# Side-chain requirements of a helical minibinder for NapF

This site asks a helical binder to cover a surface made largely of loops, where carboxylates and exposed backbone groups lie among aromatic and cysteine side chains. The chemical problem is where to pair charges, where to offer hydrogen bonds and where simply to pack. The target is the ferredoxin-type protein NapF from Gammaproteobacteria. Every structure and every effect on binding described here comes from computation, not experiment.

Target sequence: MNRLENPARRRLFRGKLSHKPEQRLPWIISEAVFTSGCDQCQDCIKSCETQIIVLDEQGFPKIDFSKGECTFCQQCIQSCEKPLFKPQAQIDSGLETPWPVTLGINNKCLAKNEIYCRSCQDVCETRAITFRYQDTSIAKPELNLDDCTQCGACIATCPQDSLSFTFISEAANAR

Starting binder, 65 residues: QKEELIKLTYKIYQKIMKILEIIFKKLTKKGSDEEKEIIRKIMIRLKRRAYGIYIKIVRRIRKLQ

A model of the two together, with the target as the first chain:
Amino acid sequence: MNRLENPARRRLFRGKLSHKPEQRLPWIISEAVFTSGCDQCQDCIKSCETQIIVLDEQGFPKIDFSKGECTFCQQCIQSCEKPLFKPQAQIDSGLETPWPVTLGINNKCLAKNEIYCRSCQDVCETRAITFRYQDTSIAKPELNLDDCTQCGACIATCPQDSLSFTFISEAANAR
Amino acid sequence: QKEELIKLTYKIYQKIMKILEIIFKKLTKKGSDEEKEIIRKIMIRLKRRAYGIYIKIVRRIRKLQ
Repeated sequence: MNRLENPARRRLFRGKLSHKPEQRLPWIISEAVFTSGCDQCQDCIKSCETQIIVLDEQGFPKIDFSKGECTFCQQCIQSCEKPLFKPQAQIDSGLETPWPVTLGINNKCLAKNEIYCRSCQDVCETRAITFRYQDTSIAKPELNLDDCTQCGACIATCPQDSLSFTFISEAANAR
Repeated sequence: QKEELIKLTYKIYQKIMKILEIIFKKLTKKGSDEEKEIIRKIMIRLKRRAYGIYIKIVRRIRKLQ
């Protein structure tokens, strides 16, 4: 029958490996730097004004946009004593997006299924999400990603959970 | 010079964020937890808008020739 595995070896193995990407704190240098350098002190969680930072299975911080949105206040960065983030000048330059992700809308979207909904447009402060009538009586969402700040408010408010971020570097690495 | 305009835009954004924080602290010194939460939600939305405006201006400046 099944034998007990070494719990210490499994715990170490899980602590060093992530098989799926986690959306970490904004403007981190990289996933590898973050997971190797983070001491799991949770100061970022305590400092987040919107309370969207949670722990993954290994105790490392990640963002949960189902809980709310990022205001880009940088309190998580300022509270962290480890060198996990891009230089402040780069963050402030506007050249670096907070995460290497793109926003997408899947086919669960109410408007894509001919049911009135504008929730994501209503919360998008940059108007990166607009709606157009095409061949139907229900307008459908369109994304202008150049206007997106990646705040995640649209993810939090979607009644169908149809909006999500996808990592750009993972898409490029997928071959 | 683009970099000077971007630096100025950032300084204005920083001032707006500090003003919003001061207003938030003054408006939430008193009141019920429910009243403070309403004010907090408004401030969060204003902060997102301020950042959005800042980023759109910076991106527009960088596209100038």

The binder's second helix makes most of the starting contacts. Each candidate is compared with the parent, the best design so far. Mutated positions always belong to the binder, and their contact partners to the target.

## Candidate 1

The first helix receives tryptophan in place of Tyr13, lysine in place of Gln14 and aspartate in place of Glu21; the second receives isoleucine in place of Arg48. Tyr13 grazes target Phe72, Gln14 has no steady partner, and Glu21 lies near the like-charged target Glu49. Arg48 packs against target Glu69, Thr71, Glu125 and Cys151, pairs with Glu69 and hydrogen-bonds to the Val123 backbone.

The predicted effect on binding is favorable, and this candidate becomes the parent. Trp13 rests against Phe72, Lys14 brushes Cys73 and Gln78, and Asp21 remains near Glu49. Ile48 packs against Glu69, Glu125 and Cys151 without arginine's polar bonds, while binder Lys56 loses its Thr126 hydrogen bond and its packing. Better nonpolar fit may outweigh these losses, but no single mutation can be credited.

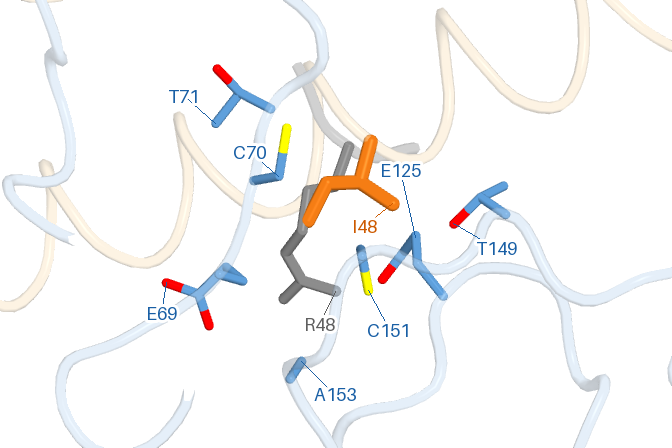
Isoleucine (orange) in place of Arg48 (gray), with target residues in blue, including Glu69, Glu125 and Cys151. Here and below, any dashes link polar atoms that lie close in one sampled model; the text goes by what most predictions agree on, which may be fewer bonds.

## Candidate 2

This candidate has tryptophan in place of Tyr10, arginine in place of Lys14, lysine in place of Arg40 and arginine in place of Gly52. Tyr10 packs against target Asp92. The others make only glancing contacts: Lys14 with Cys73 and Gln78, Arg40 with Glu49 and Thr50, and Gly52 with Thr126 and Thr149.

The modelled hold on the target is far looser. Yet Trp10 adds a hydrogen bond to Asp92, and Arg52 packs against Thr126, Asp147 and Thr149 and forms a salt bridge with Asp147. Arg14 and Lys40 remain marginal. These contacts do not explain the loss, though a long side chain replacing glycine could crowd the interface.

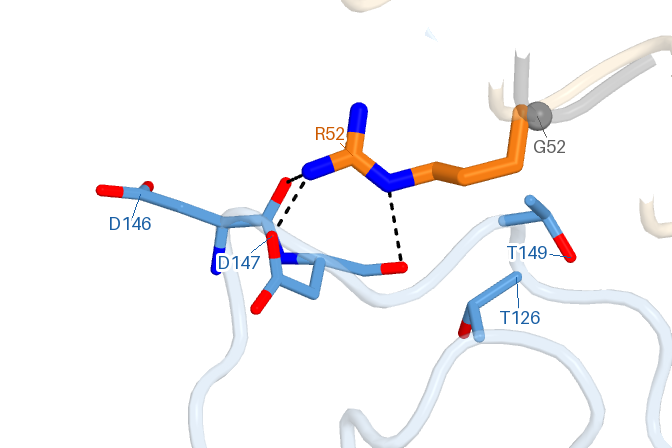
Arginine in place of Gly52, beside target Thr126, Asp147 and Thr149.

## Candidate 3

The mutations are glutamate in place of Lys14, serine in place of Lys47, alanine in place of Arg49 and isoleucine in place of Arg62. Lys14 is peripheral, Lys47 pairs with target Glu49 and touches Thr71, and Arg49 pairs with Glu125. Arg62 hydrogen-bonds to the Ser93 backbone and packs against Ser93 and Leu95.

With these mutations, predicted binding is greatly diminished. Glu14 and Ser47 find no steady partners, while Ala49 and Ile62 keep only packing, against Glu125 and Leu95 respectively. Binder Ile55 gains contact with Gly94. Removing so much positive charge opposite an acidic surface is a likely cause.

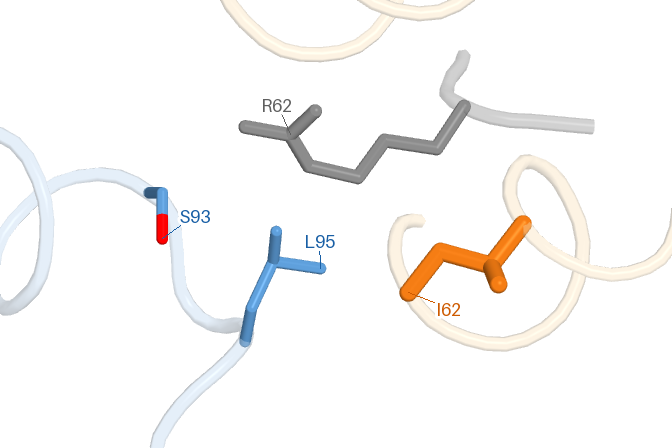
Isoleucine in place of Arg62, beside target Ser93 and Leu95.

## Candidate 4

Here the binder carries tyrosine in place of Ile6, glutamine in place of Arg45, phenylalanine in place of Lys56 and proline in place of Arg59. Ile6 grazes target Asp92, Arg45 bonds to Glu125 and the Asp122 backbone, Lys56 pairs with Asp147, and Arg59 hydrogen-bonds to the Gly94 backbone.

The set is expected to make the binder far less potent than the parent. Gln45 merely packs against Glu125, Tyr6 and Phe56 scarcely reach the target, and Pro59 loses contact, although binder Ile55 now meets Thr149. Lost salt bridges and a helix-distorting proline may both contribute.

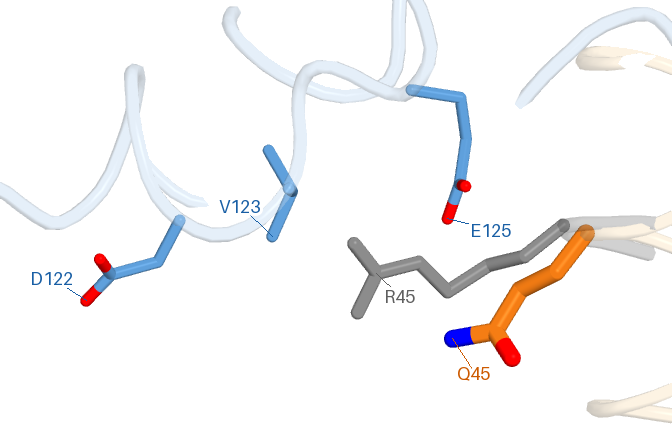
Glutamine in place of Arg45, near target Asp122, Val123 and Glu125.

## Candidate 5

The sole mutation is tyrosine in place of Lys47, which forms a salt bridge with target Glu49 and packs against Thr71.

This candidate is predicted to bind more loosely. Tyr47 keeps the Thr71 contact, which binder Ile48 now shares, but the salt bridge is gone. A bulky neutral ring probably suits the space beside this carboxylate less well than a slender chain ending in an amine.

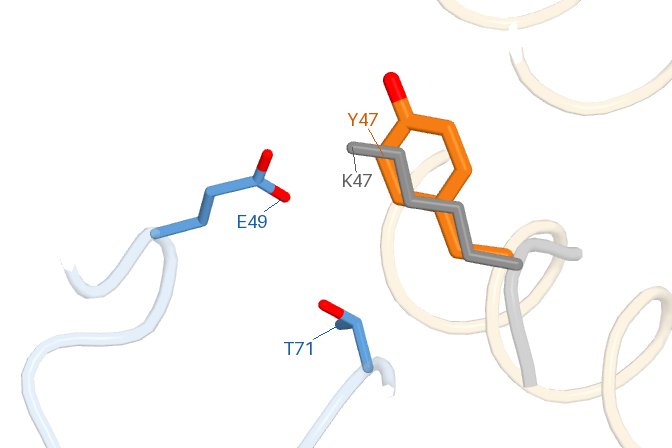
Tyrosine in place of Lys47, beside target Glu49 and Thr71.

## Candidate 6

Phenylalanine in place of Tyr10 removes the hydroxyl from a ring that packs against target Asp92.

The model suggests that recognition of the target is essentially unaffected, and the parent is retained. Phe10 also packs against Asp92, so the hydroxyl appears to contribute little.

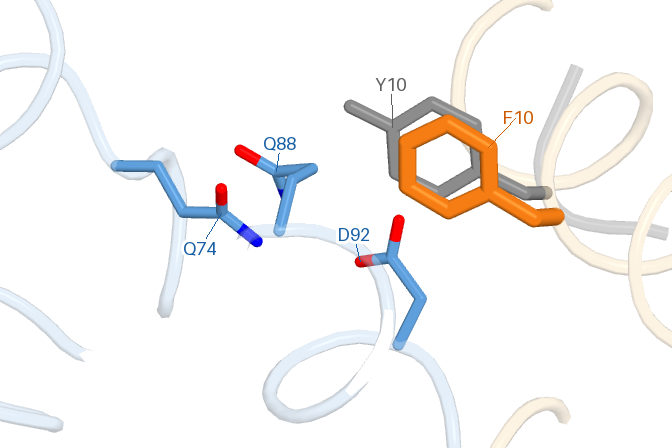
Phenylalanine in place of Tyr10, near target Gln74, Gln88 and Asp92.

## Candidate 7

The second helix receives glutamate in place of Ile44, histidine in place of Arg49, alanine in place of Tyr51 and proline in place of Arg62. Ile44 packs against target Thr50, Glu69 and Thr71, and Tyr51 against Trp27, Phe72 and Thr149. Arg49 pairs with Glu125, and Arg62 engages Ser93 and Leu95.

The computed verdict on binding is strongly unfavorable. The binder cannot be placed reliably, so no new contacts can be assigned. A carboxylate introduced beside Glu69, the loss of an aromatic ring and a proline in the helix are all plausible liabilities.

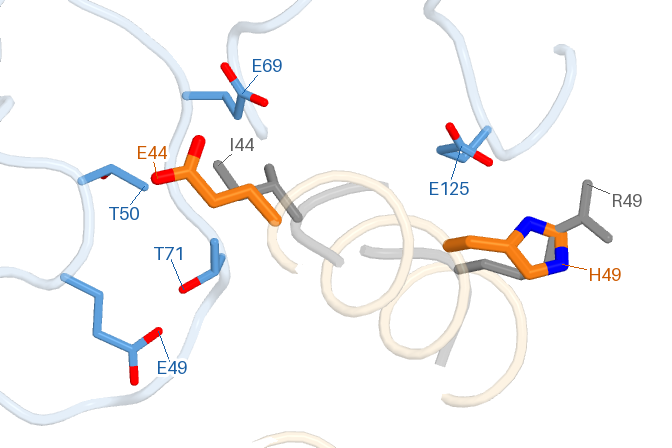
Glutamate in place of Ile44 and histidine in place of Arg49, with target Thr50, Glu69, Thr71 and Glu125.

## Candidate 8

This candidate combines tryptophan in place of Tyr10, leucine in place of Tyr54, isoleucine in place of Val58 and tyrosine in place of Arg62. Tyr10 packs against target Asp92, Tyr54 hydrogen-bonds to its backbone, Val58 skims Asp92 through Gly94, and Arg62 engages Ser93 and Leu95.

The predicted hold is neither tighter nor looser, so the parent stays. Leu54 loses contact, but Trp10 now bonds to the Asp92 backbone, possibly in compensation. Ile58 remains marginal. Tyr62 reproduces arginine's Ser93 backbone hydrogen bond and its packing, suggesting that this position need not be charged.

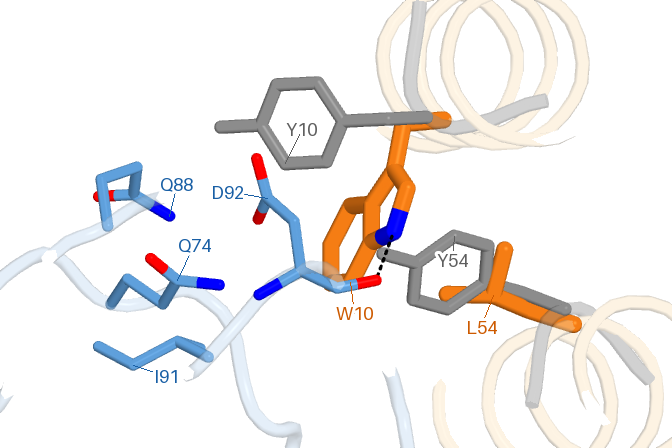
Tryptophan in place of Tyr10 and leucine in place of Tyr54, near target Gln88, Ile91 and Asp92.

## Candidate 9

Alanine in place of Tyr10 trims the side chain lying against target Asp92 to a methyl group.

Modelled binding appears enhanced, and this candidate becomes the parent. Ala10 still touches Asp92, and binder Lys14 now forms a salt bridge with it. Binder Tyr51 also gains packing against Pro98, and Lys56 against Asp147. Removing the ring may open the carboxylate to Lys14 and let the helices settle more closely.

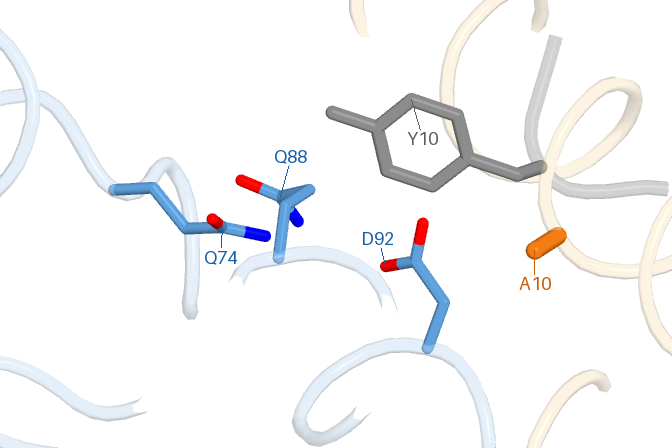
Alanine in place of Tyr10, near target Gln74, Gln88 and Asp92.

## Candidate 10

Glutamate in place of Asp33 lengthens an acidic side chain on the second helix that has no steady target contact.

The mutation is expected to leave the binder about as potent as the parent, which is kept. Glu33 likewise lies away from the target. Binder Lys56 stops packing against Asp147, apparently at little cost.

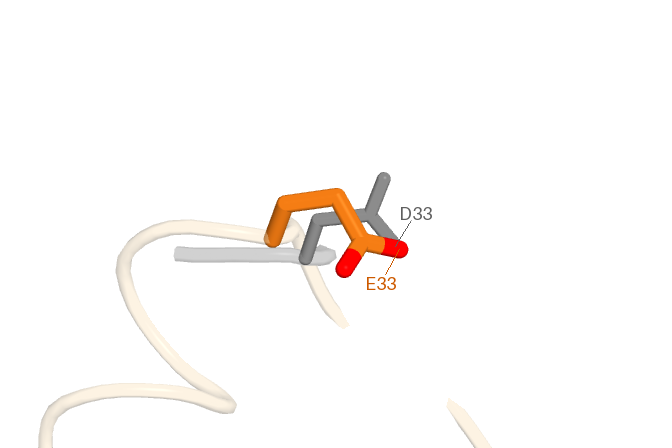
Glutamate in place of Asp33, with no target residue close enough to be drawn.

## Candidate 11

Serine in place of Thr28 removes a methyl group on the first helix, at a position without a target partner.

This candidate is predicted to bind much like the parent and is not carried forward. Ser28 also stays outside the interface. Binder Arg62 gains packing against Ser93 while Arg40 loses its hydrogen bond to the target Glu49 backbone, shifts that seem minor or offsetting.

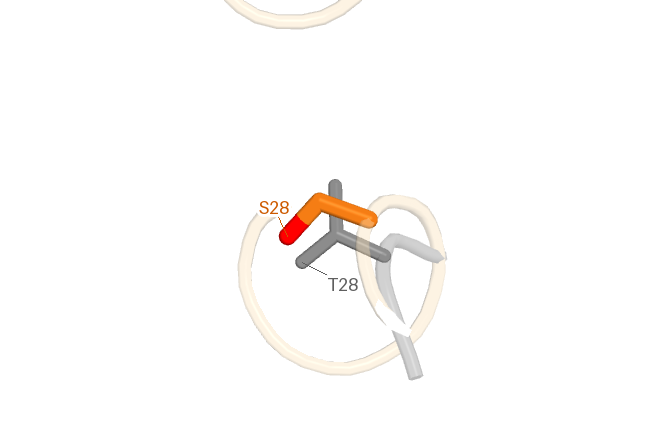
Serine in place of Thr28, with no target residue close enough to be drawn.

## Candidate 12

The mutations are asparagine in place of Ile44, lysine in place of Arg45, phenylalanine in place of Ile48 and threonine in place of Arg59. The isoleucines together cover target Thr50, Glu69, Thr71, Glu125 and Cys151. Arg45 bonds to Glu125 and the Asp122 backbone, and Arg59 to the Asp146 backbone.

The model suggests that recognition is severely hindered, and it yields no dependable binding mode. A polar residue at 44 and a larger one at 48 may spoil the central packing. As in candidate 7, Ile44 is replaced, but again not alone.

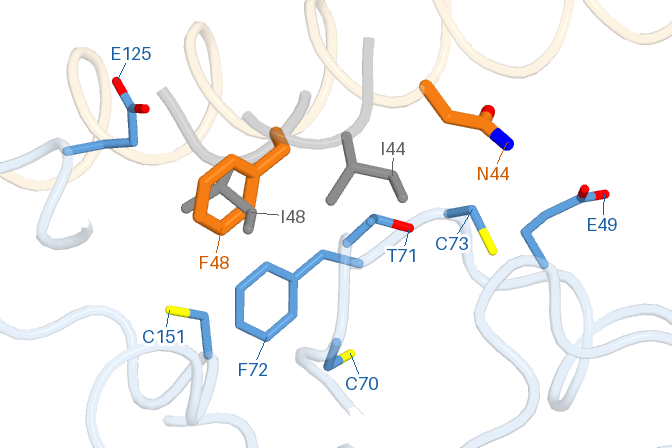
Phenylalanine in place of Ile48 and asparagine in place of Ile44, near target Thr71, Phe72, Glu125 and Cys151.

## Candidate 13

Threonine in place of Ile53 adds polarity at a second-helix position with no steady target contact.

The computed effect on binding is neutral, and the parent stands. Thr53 makes no contact either, which probably explains the tolerance.

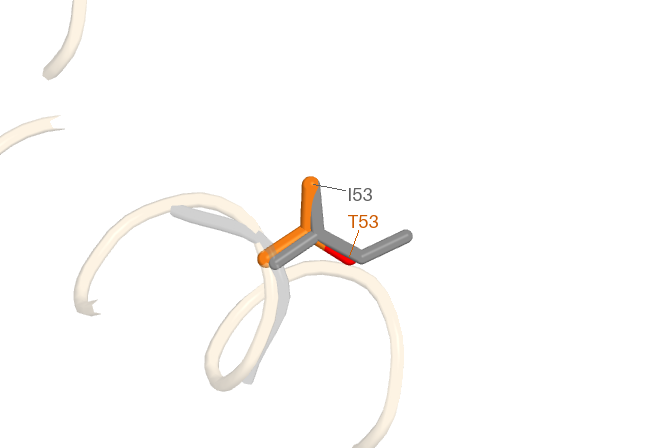
Threonine in place of Ile53, with no target residue close enough to be drawn.

## Candidate 14

Arginine in place of Lys47 conserves the charge of a residue that pairs with target Glu49 and packs against Glu49 and Thr71.

The predicted hold on the target is looser. Arg47 keeps the salt bridge and the Thr71 contact but no longer packs against Glu49. Binder Arg40 loses its backbone hydrogen bond there, and Tyr51 leaves Pro98. Since tyrosine also fares worse, this position seems to require lysine's shape, with charge alone being insufficient.

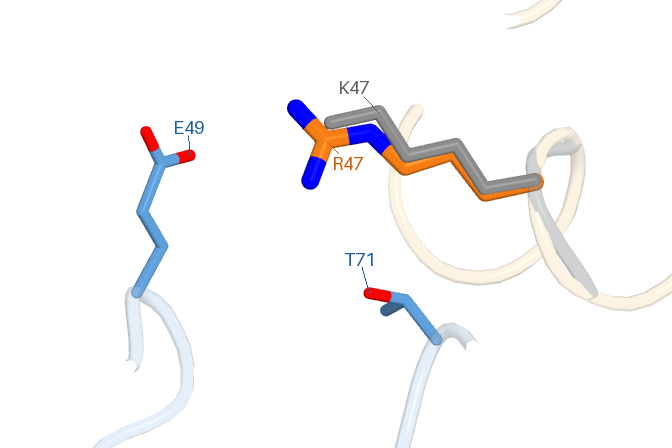
Arginine in place of Lys47, beside target Glu49 and Thr71.

## Candidate 15

Glutamine in place of Arg59 neutralizes a side chain that hydrogen-bonds to the backbone of target Asp146.

Modelled binding appears unaffected, and the parent is unchanged. Gln59 has no steady partner, and the packing of binder Tyr51 against Pro98 and Lys56 against Asp147 lapses. The hydrogen bond from position 59 thus seems dispensable.

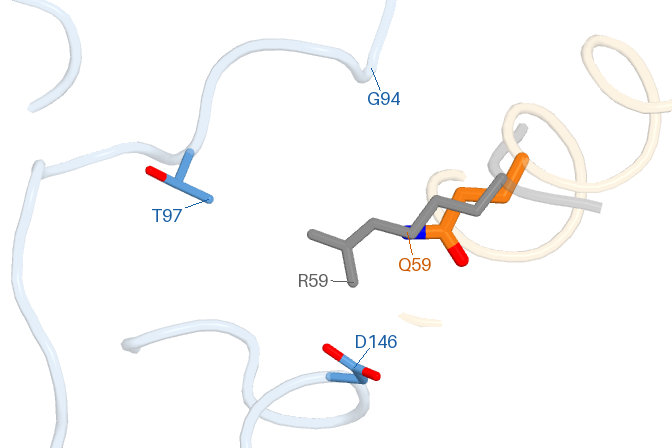
Glutamine in place of Arg59, near target Gly94, Thr97 and Asp146.

## Candidate 16

This candidate has histidine in place of Ala10, aspartate in place of Lys14, leucine in place of Met17 and arginine in place of Ile48. Ala10 touches target Asp92, Lys14 pairs with it, Met17 packs against Cys73, and Ile48 against Glu69, Glu125 and Cys151.

The binder is expected to be far less potent than the parent. His10 hydrogen-bonds to Asp92, and Arg48 regains its bonds to Glu69 and the Val123 backbone. However, Asp14 has no partner, Leu17 only grazes Cys73, and binder Ile6 and Tyr51 leave Ser93 and Pro98 respectively. Charge reversal near Asp92 is one plausible cause, but the share of each mutation is unresolved.

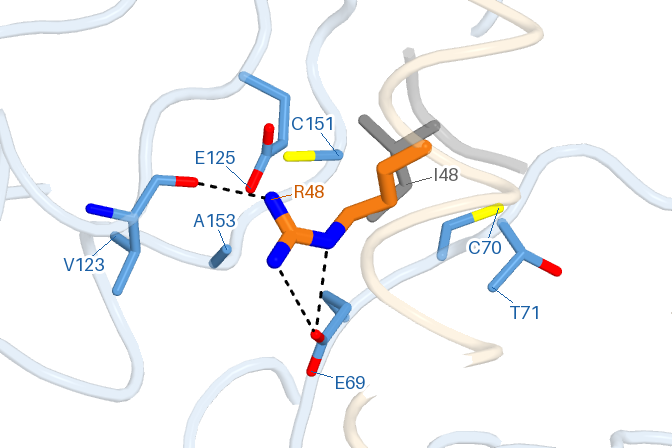
Arginine in place of Ile48, among target Glu69, Val123, Glu125, Cys151 and Ala153.

## Candidate 17

The binder receives methionine in place of Ile6, glutamine in place of Arg40, glutamine in place of Arg49 and methionine in place of Tyr51. Ile6 packs against target Ser93, Arg40 bonds to the Glu49 backbone, Arg49 pairs with Glu125, and Tyr51 contacts Trp27, Phe72, Pro98 and Thr149.

This candidate is predicted to bind more loosely. Met51 keeps all of tyrosine's partners except Pro98, Gln49 trades the salt bridge for a hydrogen bond, and Met6 and Gln40 make only glancing contact. Binder Lys56 and Arg62 also lose polar bonds. Weakened electrostatics may outweigh the new packing by binder Ile55, Val58 and Arg59.

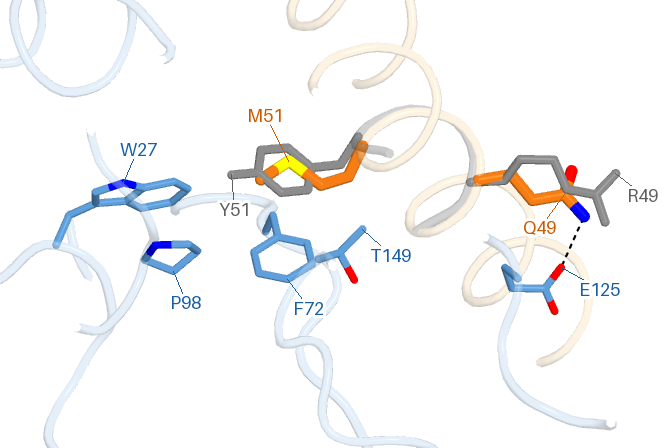
Methionine in place of Tyr51 and glutamine in place of Arg49, with target Trp27, Phe72, Pro98, Glu125 and Thr149.

## Candidate 18

The mutations are leucine in place of Trp13, phenylalanine in place of Arg49, isoleucine in place of Lys56 and methionine in place of Arg62. Trp13 skims target Phe72, Gln74 and Asp92. Arg49 pairs with Glu125 and Lys56 with Asp147, while Arg62 bonds to the Ser93 backbone and touches Leu95.

The model suggests that recognition is hindered. Leu13 and Ile56 lose contact, and Phe49 and Met62 keep packing without polar bonds. Binder Met17 leaves Cys73, and Tyr51 leaves Pro98. Nonpolar groups probably compensate poorly for the lost cations on this acidic surface.

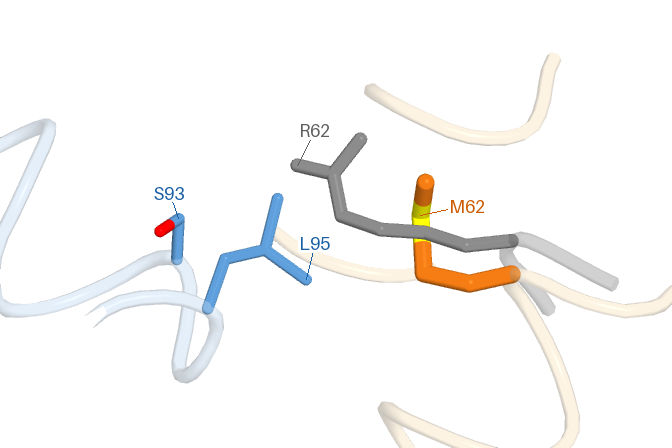
Methionine in place of Arg62, beside target Ser93 and Leu95.

## Candidate 19

Lysine in place of Arg59 exchanges one cation for another at the hydrogen bond to the target Asp146 backbone.

The computed effect on binding is neutral, so the parent is retained. Lys59 preserves the hydrogen bond, while binder Lys56 loses its packing and salt bridge with Asp147. This edge of the interface appears forgiving.

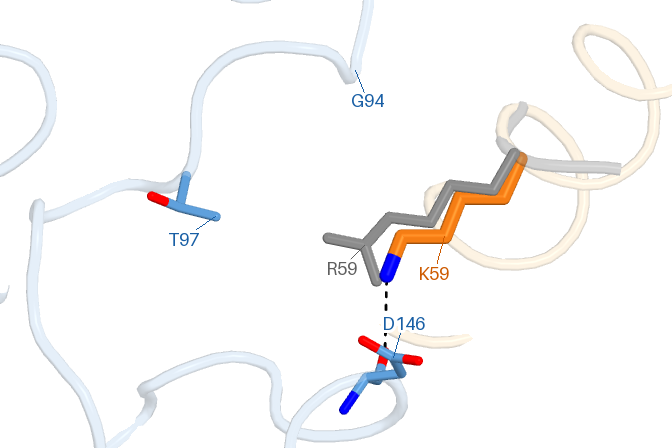
Lysine in place of Arg59, near target Gly94, Thr97 and Asp146.

## The best design and what the target favors

Candidate 9 is the best design overall and is predicted to bind far better than the starting binder, with a confidently modelled interface. It carries Trp13, Lys14, Asp21 and Ile48 from candidate 1, together with Ala10.

Final binder: QKEELIKLTAKIWKKIMKILDIIFKKLTKKGSDEEKEIIRKIMIRLKIRAYGIYIKIVRRIRKLQ

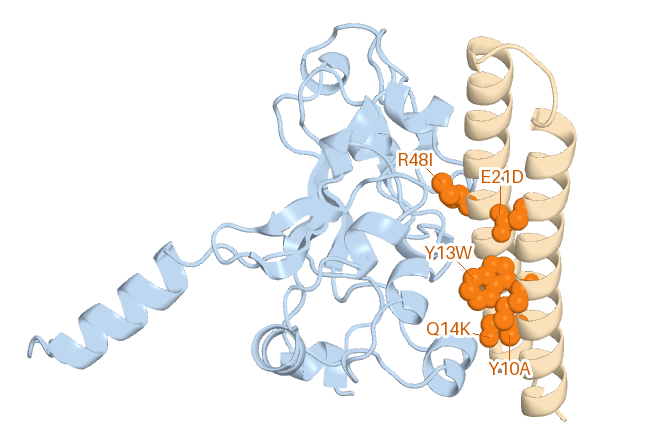
The final complex, with the target in pale blue, the binder in pale orange and the side chains that differ from the start as orange spheres.

The predictions favor a packed center flanked by cations. Binder Ile44 and Ile48 supply aliphatic contact across target Thr50, Glu69, Thr71, Glu125 and Cys151, and Tyr51 lays a ring against Trp27, Phe72 and Pro98. Binder Arg45 and Arg49 pair with target Glu125. Support for these residues comes only from combined mutations.

Single mutations give firmer guidance. Position 47, facing target Glu49, favors lysine over both arginine and tyrosine. Position 10 favors alanine over tyrosine, probably because a small residue lets binder Lys14 reach target Asp92. Positions 28, 33, 53 and 59 tolerate the single substitutions tried, and position 62 appears to accept a neutral hydrogen-bond donor.

The combinations that the predictions disfavor strip several positive charges, put acids at position 14 or 44, place proline in the second helix or add bulk at Gly52. Additional polar bonds alone do not ensure better predicted binding to this target.